An isoleucine on a short helix forms a greasy knob on the target, a pyridoxamine 5'-phosphate oxidase family protein from Lactobacillus. Around it lie other nonpolar side chains and acidic groups. Structures and binding effects here all come from computational prediction rather than measurement.

Target: MRKAVPILTDELTKEQFLDIIVESLQTVIFATIDDNDHARSNAADIELRDGEKLVFSTIVNGPFYNRLKKHPYISITGLKGEETMNSVAFTVNGEVEEVDSSYLEKIYETHPEMKDIDNTDPDSSKATLRPFAITPIDGQVYDLRNGFFRKHFDF

Starting 64-residue minibinder: SAAERLLELLQRPTFDEASVEEQKEIIASDPEIAELFKKLKLDKFAGNMKAVRKYFLLVMNYVN

Co-folded model of the target and the binder:
Amino acid sequence: MRKAVPILTDELTKEQFLDIIVESLQTVIFATIDDNDHARSNAADIELRDGEKLVFSTIVNGPFYNRLKKHPYISITGLKGEETMNSVAFTVNGEVEEVDSSYLEKIYETHPEMKDIDNTDPDSSKATLRPFAITPIDGQVYDLRNGFFRKHFDF
Amino acid sequence: SAAERLLELLQRPTFDEASVEEQKEIIASDPEIAELFKKLKLDKFAGNMKAVRKYFLLVMNYVN
């Protein structure tokens, strides 16, 4: 179960900011660039934090995978809340890179369902999962739950 | 679209906590969602809705 977003103050650290994305949002919207320089968006889960990096995986050789390989500068945005004055928004701009398959084992430790998916029968899982790390460049949080809070991070 | 409604449904904590029978009834109540669920073969993960949701996202990103 996803955790509630905690009370946010100026004491929020980079690692806490990233942990909220993993633990409270999980599903984020990726903004990527296609071969025509047009924006594309995809929803995907961020599975863990490793240091100052966020780790996720995706199926090899699809359009999303190929865009990440070709155009690695991306943005992610997460929004929690149904109403503006009760909403929290997180944005991270960064660079993705495909990482060693040992990162899939790290994902499986906290998300065992991902191992079941990777091992599912060939017809629905000819997909080979490939892990990626996002190295943040900068990020922001906007929190309207108790007034207005904003914090910017340079990584 | 039916894909967007299915994604929203699969992200609800109340759906995750529902029994398998209740989950099936909710899906069946929207014929377009029910057809999408069958087409993507999501029923192979019946009883593990975390896996259904994650697999749905992975497939959508594999084709988009």

The binder's fourth helix and the preceding loop cover that isoleucine, Ile117, and the helix runs on past the target's Ile59 to Phe64. Each design makes swaps in the template, the best binder so far, beginning with this one.

## Design 1

Aspartate in place of Ala18, proline in place of Lys38, asparagine in place of Lys39 and methionine in place of Tyr55 give a predicted binding advantage over the start. Met55 rests on the target's Ile117, as tyrosine did, while Asp18 and Pro38 make no lasting contact. The loop engages more: Asn39 meets the target's Asn119, Phe37 reaches Ile59 and Ile117, and Leu40 also reaches Ile117. This added nonpolar cover may explain the gain. The swaps are carried forward together.

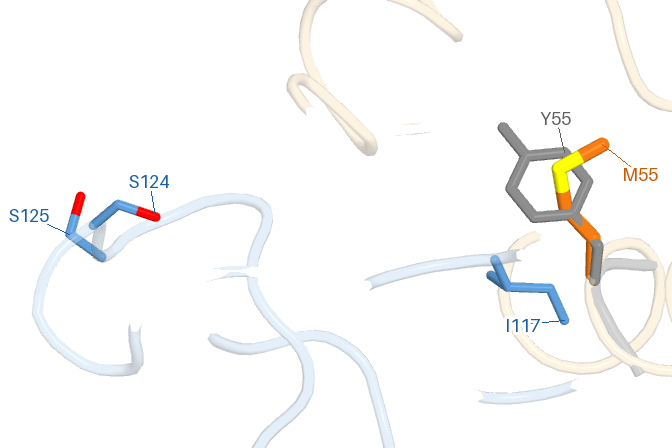
Methionine (orange, new) in place of Tyr55 (gray, old), with target residues Ile117, Ser124 and Ser125 in blue. In every panel, a dashed line is a polar contact in that particular model; only those that persist from model to model count as bonds in the text.

## Design 2

Lysine in place of Ala28, alanine in place of Leu40, phenylalanine in place of Lys54 and serine in place of Asn64 send predicted affinity sharply down. Phe54 still touches the target's Glu113 and Met114 but cannot form lysine's salt bridges with Asp45 and Glu47, a plausible cost. Position 40 also lets go of target Ile117, so the cause is not isolated.

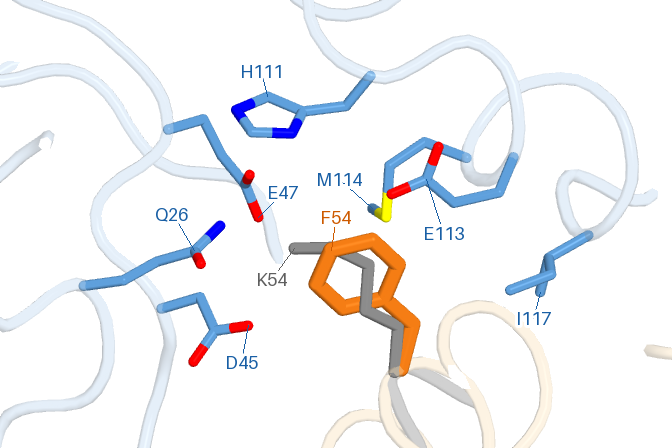
Phenylalanine in place of Lys54, with target Asp45, Glu47, Glu113 and Met114.

## Design 3

When methionine in place of Lys41, histidine in place of Phe45 and histidine in place of Leu58 enter the template, modelled binding weakens. His45 loses phenylalanine's contact with target Ile117, and His58 sets a polar ring among the target's Ile59, Ile117 and Leu129. Either could suit this oily patch poorly.

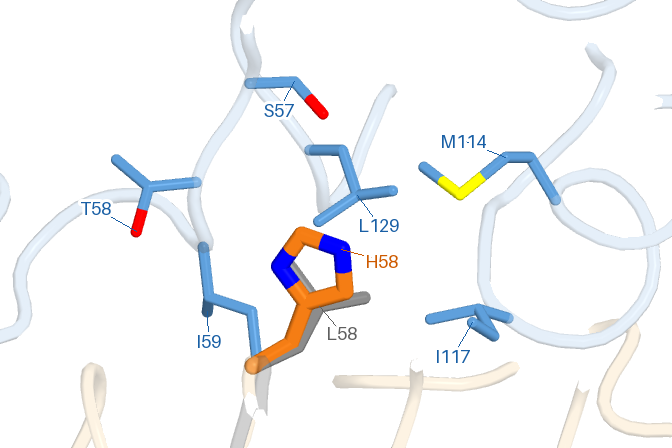
Histidine in place of Leu58, with target Ile59, Met114, Ile117 and Leu129.

## Design 4

Leucine in place of Gln23 brings a predicted gain in complex formation and joins the template. Neither side chain at this second-helix position steadily touches the target, so the effect is presumably indirect. Elsewhere, Lys41 and Phe45 settle against the target's Asp116 and Leu58 against Thr58, while Ala51 eases away from Ile117.

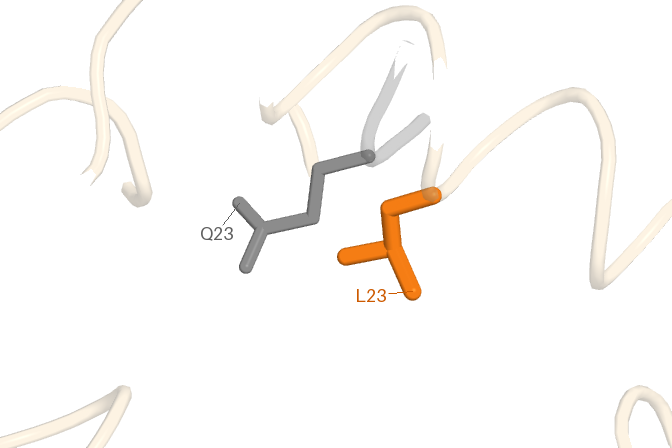
Leucine in place of Gln23, with the old binder laid onto the new pose and no target residue close enough to draw.

## Design 5

The variant with phenylalanine in place of Ala51 is predicted to bind far less strongly. Alanine, in the fourth helix, only grazes the target's Glu113 and Ile117. The ring presses on Ile117, but Phe37 loses target Ile59 and Leu36 loses its backbone hydrogen bond to target Thr128. The bulk probably displaces neighboring contacts.

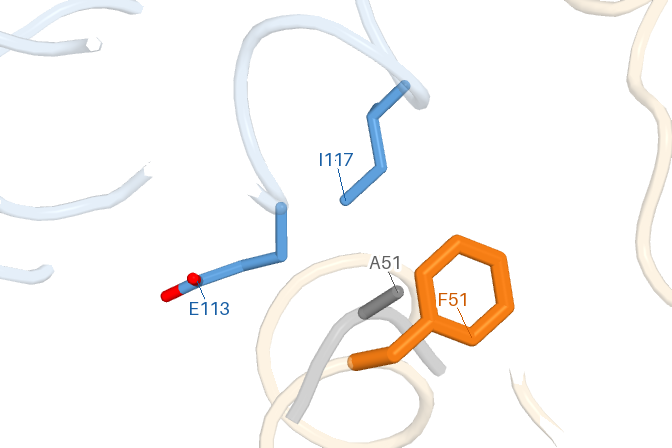
Phenylalanine in place of Ala51, with target Glu113 and Ile117.

## Design 6

With valine in place of Phe37, asparagine in place of Pro38, tyrosine in place of Lys54 and tyrosine in place of Asn64, expected binding deteriorates greatly. Val37 reaches neither of the target isoleucines that phenylalanine covered, and Asn38 drops proline's contact with target Lys126. Tyr54 hydrogen-bonds to target Glu113 but forfeits the salt bridges. Any of these losses may contribute.

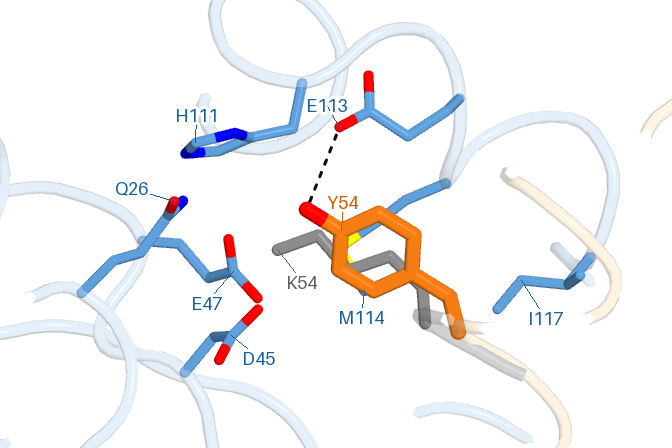
Tyrosine in place of Lys54, with target Asp45, Glu47, Glu113 and Met114.

## Design 7

Proline in place of Val52 ties with the template in predicted binding and is not adopted. Neither residue holds a contact with the target. Proline usually disrupts helices, but may be tolerated this near the start of the fourth.

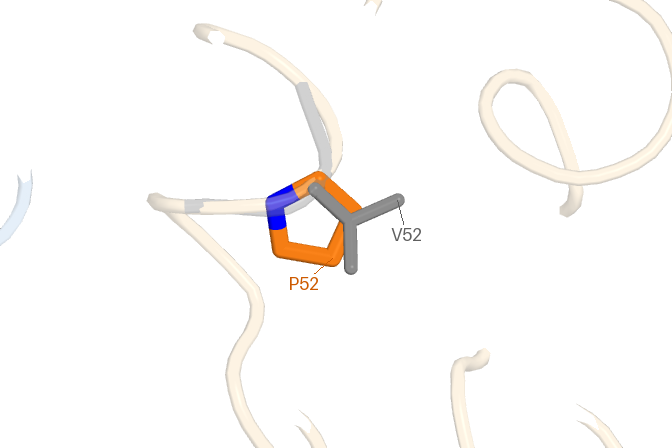
Proline in place of Val52, with no target residue close enough to draw.

## Design 8

Tyrosine in place of Phe37, arginine in place of Lys44 and phenylalanine in place of Ala51 lower computed affinity steeply. Tyr37 leaves the target's Ile59 and Ile117 for Ser125 and Ala127, and Arg44 only brushes target Asp116. Phe51 was costly alone, so the other swaps cannot be judged separately.

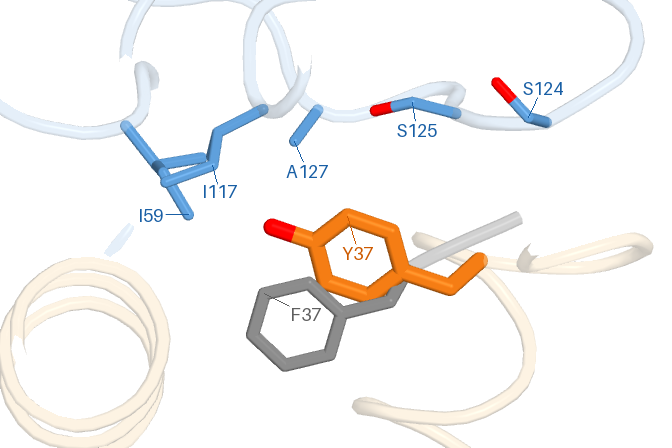
Tyrosine in place of Phe37, with the old binder laid onto the new pose, near target Ile59, Ile117, Ser125 and Ala127.

## Design 9

When proline is introduced in place of Tyr62, predicted binding is severely weakened. Tyrosine lies against the target's Ile59 and Gly62; with proline, the binder cannot be placed reliably. The swap removes the ring and probably distorts the end of the fourth helix.

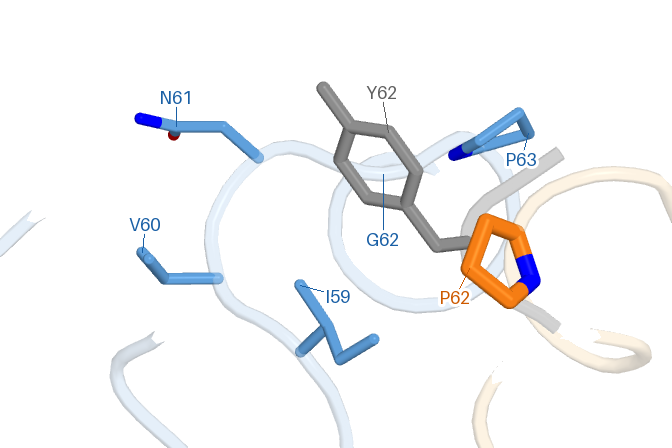
Proline in place of Tyr62, with target Ile59, Gly62 and Pro63.

## Design 10

Isoleucine in place of Ala51 means a large predicted loss in complex formation. It contacts the target's Ile117, but Phe37 slips off Ile59 and Lys41 off Asp116. As with phenylalanine, the larger side chain seems to crowd a spot that suits alanine.

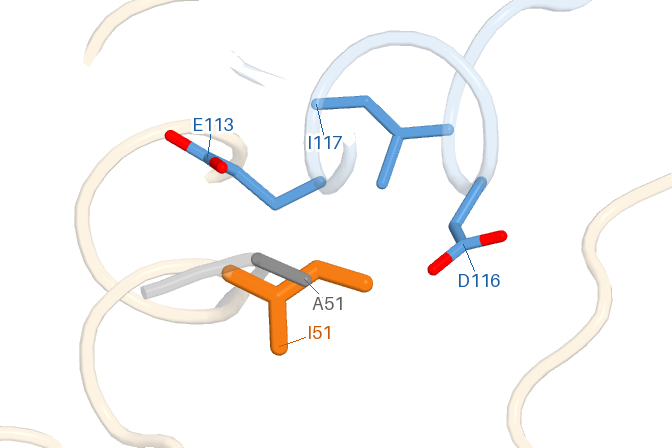
Isoleucine in place of Ala51, with target Glu113, Asp116 and Ile117.

## Design 11

The variant with alanine in place of Arg53 is expected to bind much less strongly. Arg53 bonded to the target's Gln26, Thr27 and Asp45 in the starting design but has no persistent partner in the template. Lys41 and Phe45 lose packing on target Asp116, yet the contacts do not readily explain so large a drop.

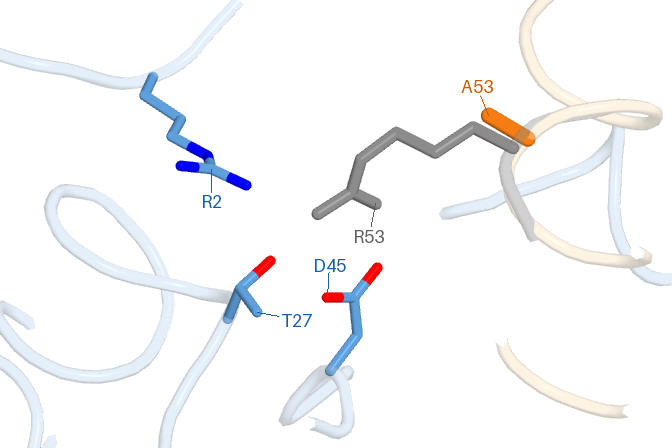
Alanine in place of Arg53, with target Arg2, Thr27 and Asp45.

## Design 12

With histidine in place of Tyr62, modelled binding deteriorates sharply. Histidine still touches the target's Ile59 and Gly62, though the binder's loop loses some contact with target Asp116 and Asn119. A smaller, more polar ring probably covers this surface less well.

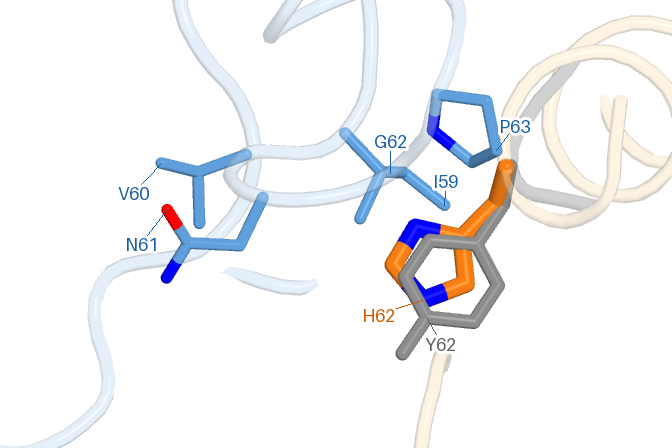
Histidine in place of Tyr62, with target Ile59, Gly62 and Pro63.

## Design 13

Aspartate in place of Glu4, asparagine in place of Lys41 and serine in place of Lys54 leave a wide predicted advantage with the template. Position 4 is off the interface. Asn41 gives up lysine's backbone hydrogen bond and packing with target Asp116, and Ser54 is too short and uncharged to bridge to the target's Asp45 and Glu47. New salt bridges from Lys44 and Lys50 apparently do not compensate.

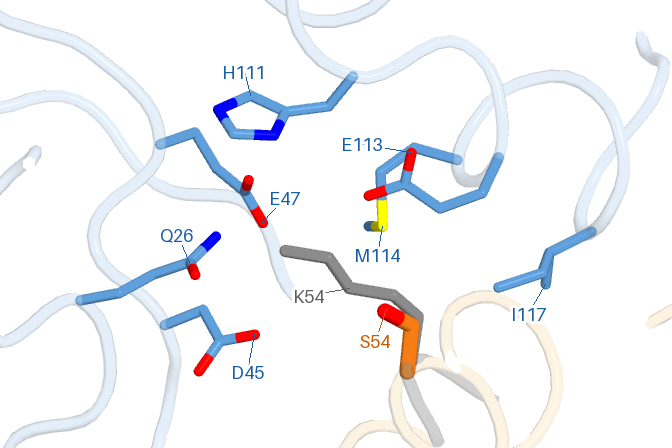
Serine in place of Lys54, with target Asp45, Glu47, Glu113 and Met114.

## Design 14

Phenylalanine in place of Asn61 drives predicted affinity far down, leaving no trustworthy bound arrangement. The binder's asparagine hydrogen-bonds to the target's Asn42 and Ala43 backbone while resting against Phe64. Phenylalanine's bulky side chain cannot make those bonds, the likely problem.

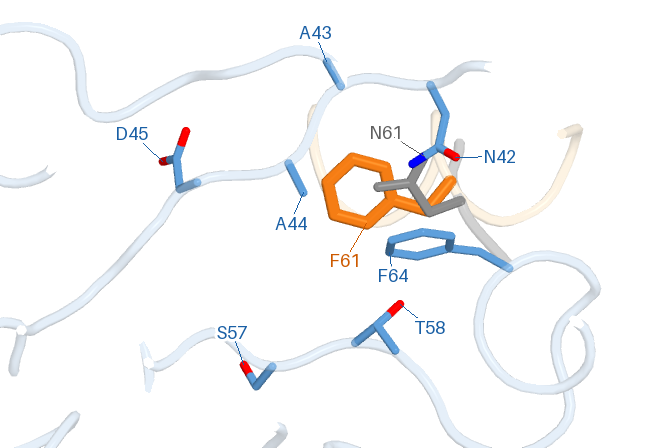
Phenylalanine in place of binder Asn61, with target Asn42, Ala43 and Phe64.

## Design 15

When leucine in place of Ile33, glycine in place of Glu35 and alanine in place of Leu40 are introduced, predicted binding improves. Leu33 stays off the interface, Gly35 skims target Thr128 as glutamate did, and Ala40 keeps contact with target Ile117. Leu36 now packs against the target's Ile59 and Thr128, perhaps because glycine lets the third helix's end adjust, though no swap is tested alone. All three enter the template.

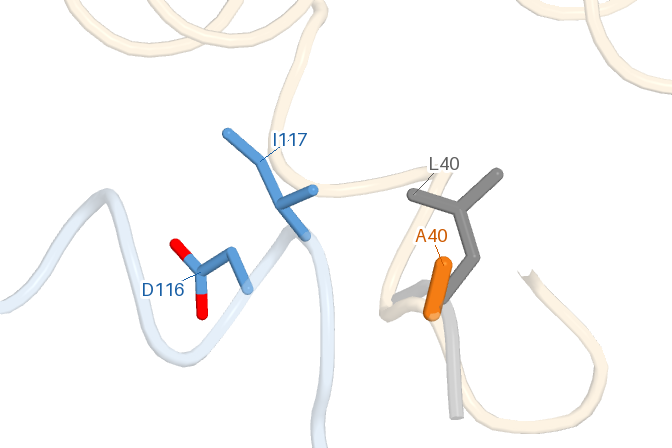
Alanine in place of Leu40, with target Asp116 and Ile117.

## Design 16

Glutamine in place of Tyr62 causes a large computed loss in complex formation. It keeps the target's Ile59 but not Gly62, and Leu36 detaches from target Ile59 and Thr128. With the proline and histidine results, this suggests a need for a broad aromatic face.

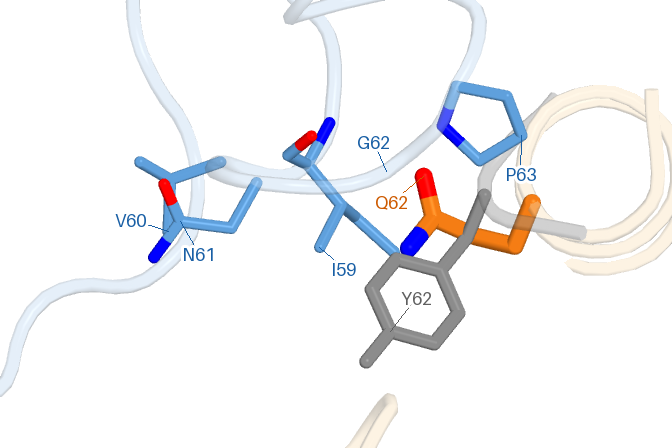
Glutamine in place of Tyr62, with target Ile59, Gly62 and Pro63.

## Design 17

The variant with phenylalanine in place of Leu36, asparagine in place of Ala40, tyrosine in place of Leu58 and glutamine in place of Asn64 is predicted to bind far less strongly. Phe36, Tyr58 and Gln64 keep the old contacts and add the target's Val60, Ser57 and Phe64, respectively. However, Asn40 leaves target Ile117 and Phe37 leaves target Ile59. The larger residues may unseat the loop.

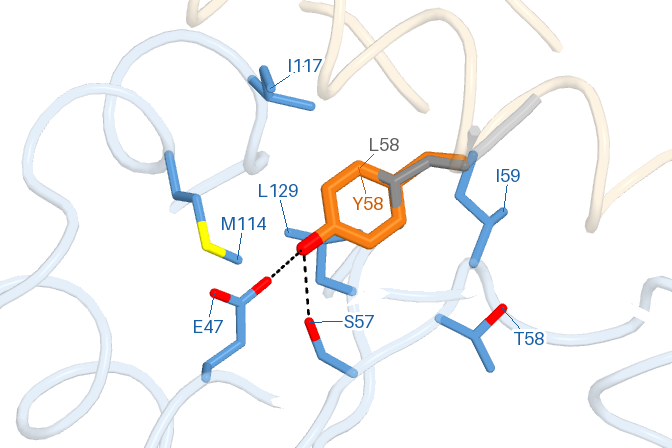
Tyrosine in place of Leu58, with target Ser57, Ile59, Met114, Ile117 and Leu129.

## Design 18

With arginine in place of Asn61, expected binding deteriorates. Arginine keeps the hydrogen bond to the target's Ala43 backbone and adds bonds to Ser57 and Thr58, but loses the one to Asn42. The compact amide appears to fit better than either larger replacement.

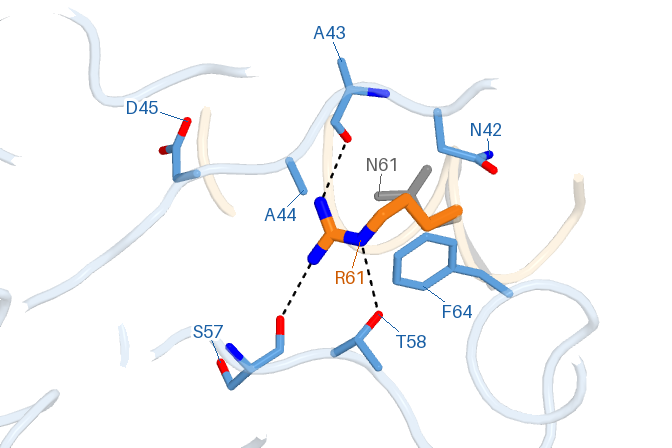
Arginine in place of binder Asn61, with target Asn42, Ala43, Ser57 and Thr58.

## What the predictions favor

Design 15 is the best overall, combining its swaps with those of designs 1 and 4. Its interface is modelled with confidence, and its predicted binding far exceeds that of the start.

Final binder: SAAERLLELLQRPTFDEDSVEELKEIIASDPELAGLFPNAKLDKFAGNMKAVRKMFLLVMNYVN

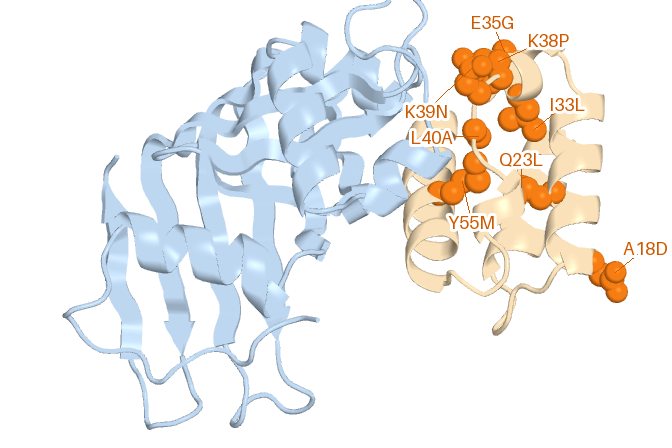
The final complex, with the target pale blue, the binder pale orange and side chains that differ from the start as orange spheres.

The predictions favor nonpolar cover for the target's Ile59 and Ile117, supplied by binder Leu36, Phe37, Ala40, Phe45, Met55 and Leu58, with the Lys41 backbone bonded to target Asp116. They also favor a long, positive side chain at binder position 54, facing target Asp45 and Glu47. These preferences rest on combined swaps.

Single swaps give firmer guidance for the binder: a small residue at 51, asparagine at 61 for target Asn42 and Ala43, and tyrosine at 62 over target Ile59 and Gly62. Arg53 and Leu23 are worth keeping despite having no steady contact. The choices to avoid are bulk at 51 or 61, a smaller side chain at 62, loss of the charge at 54, and polar groups against the target's isoleucines.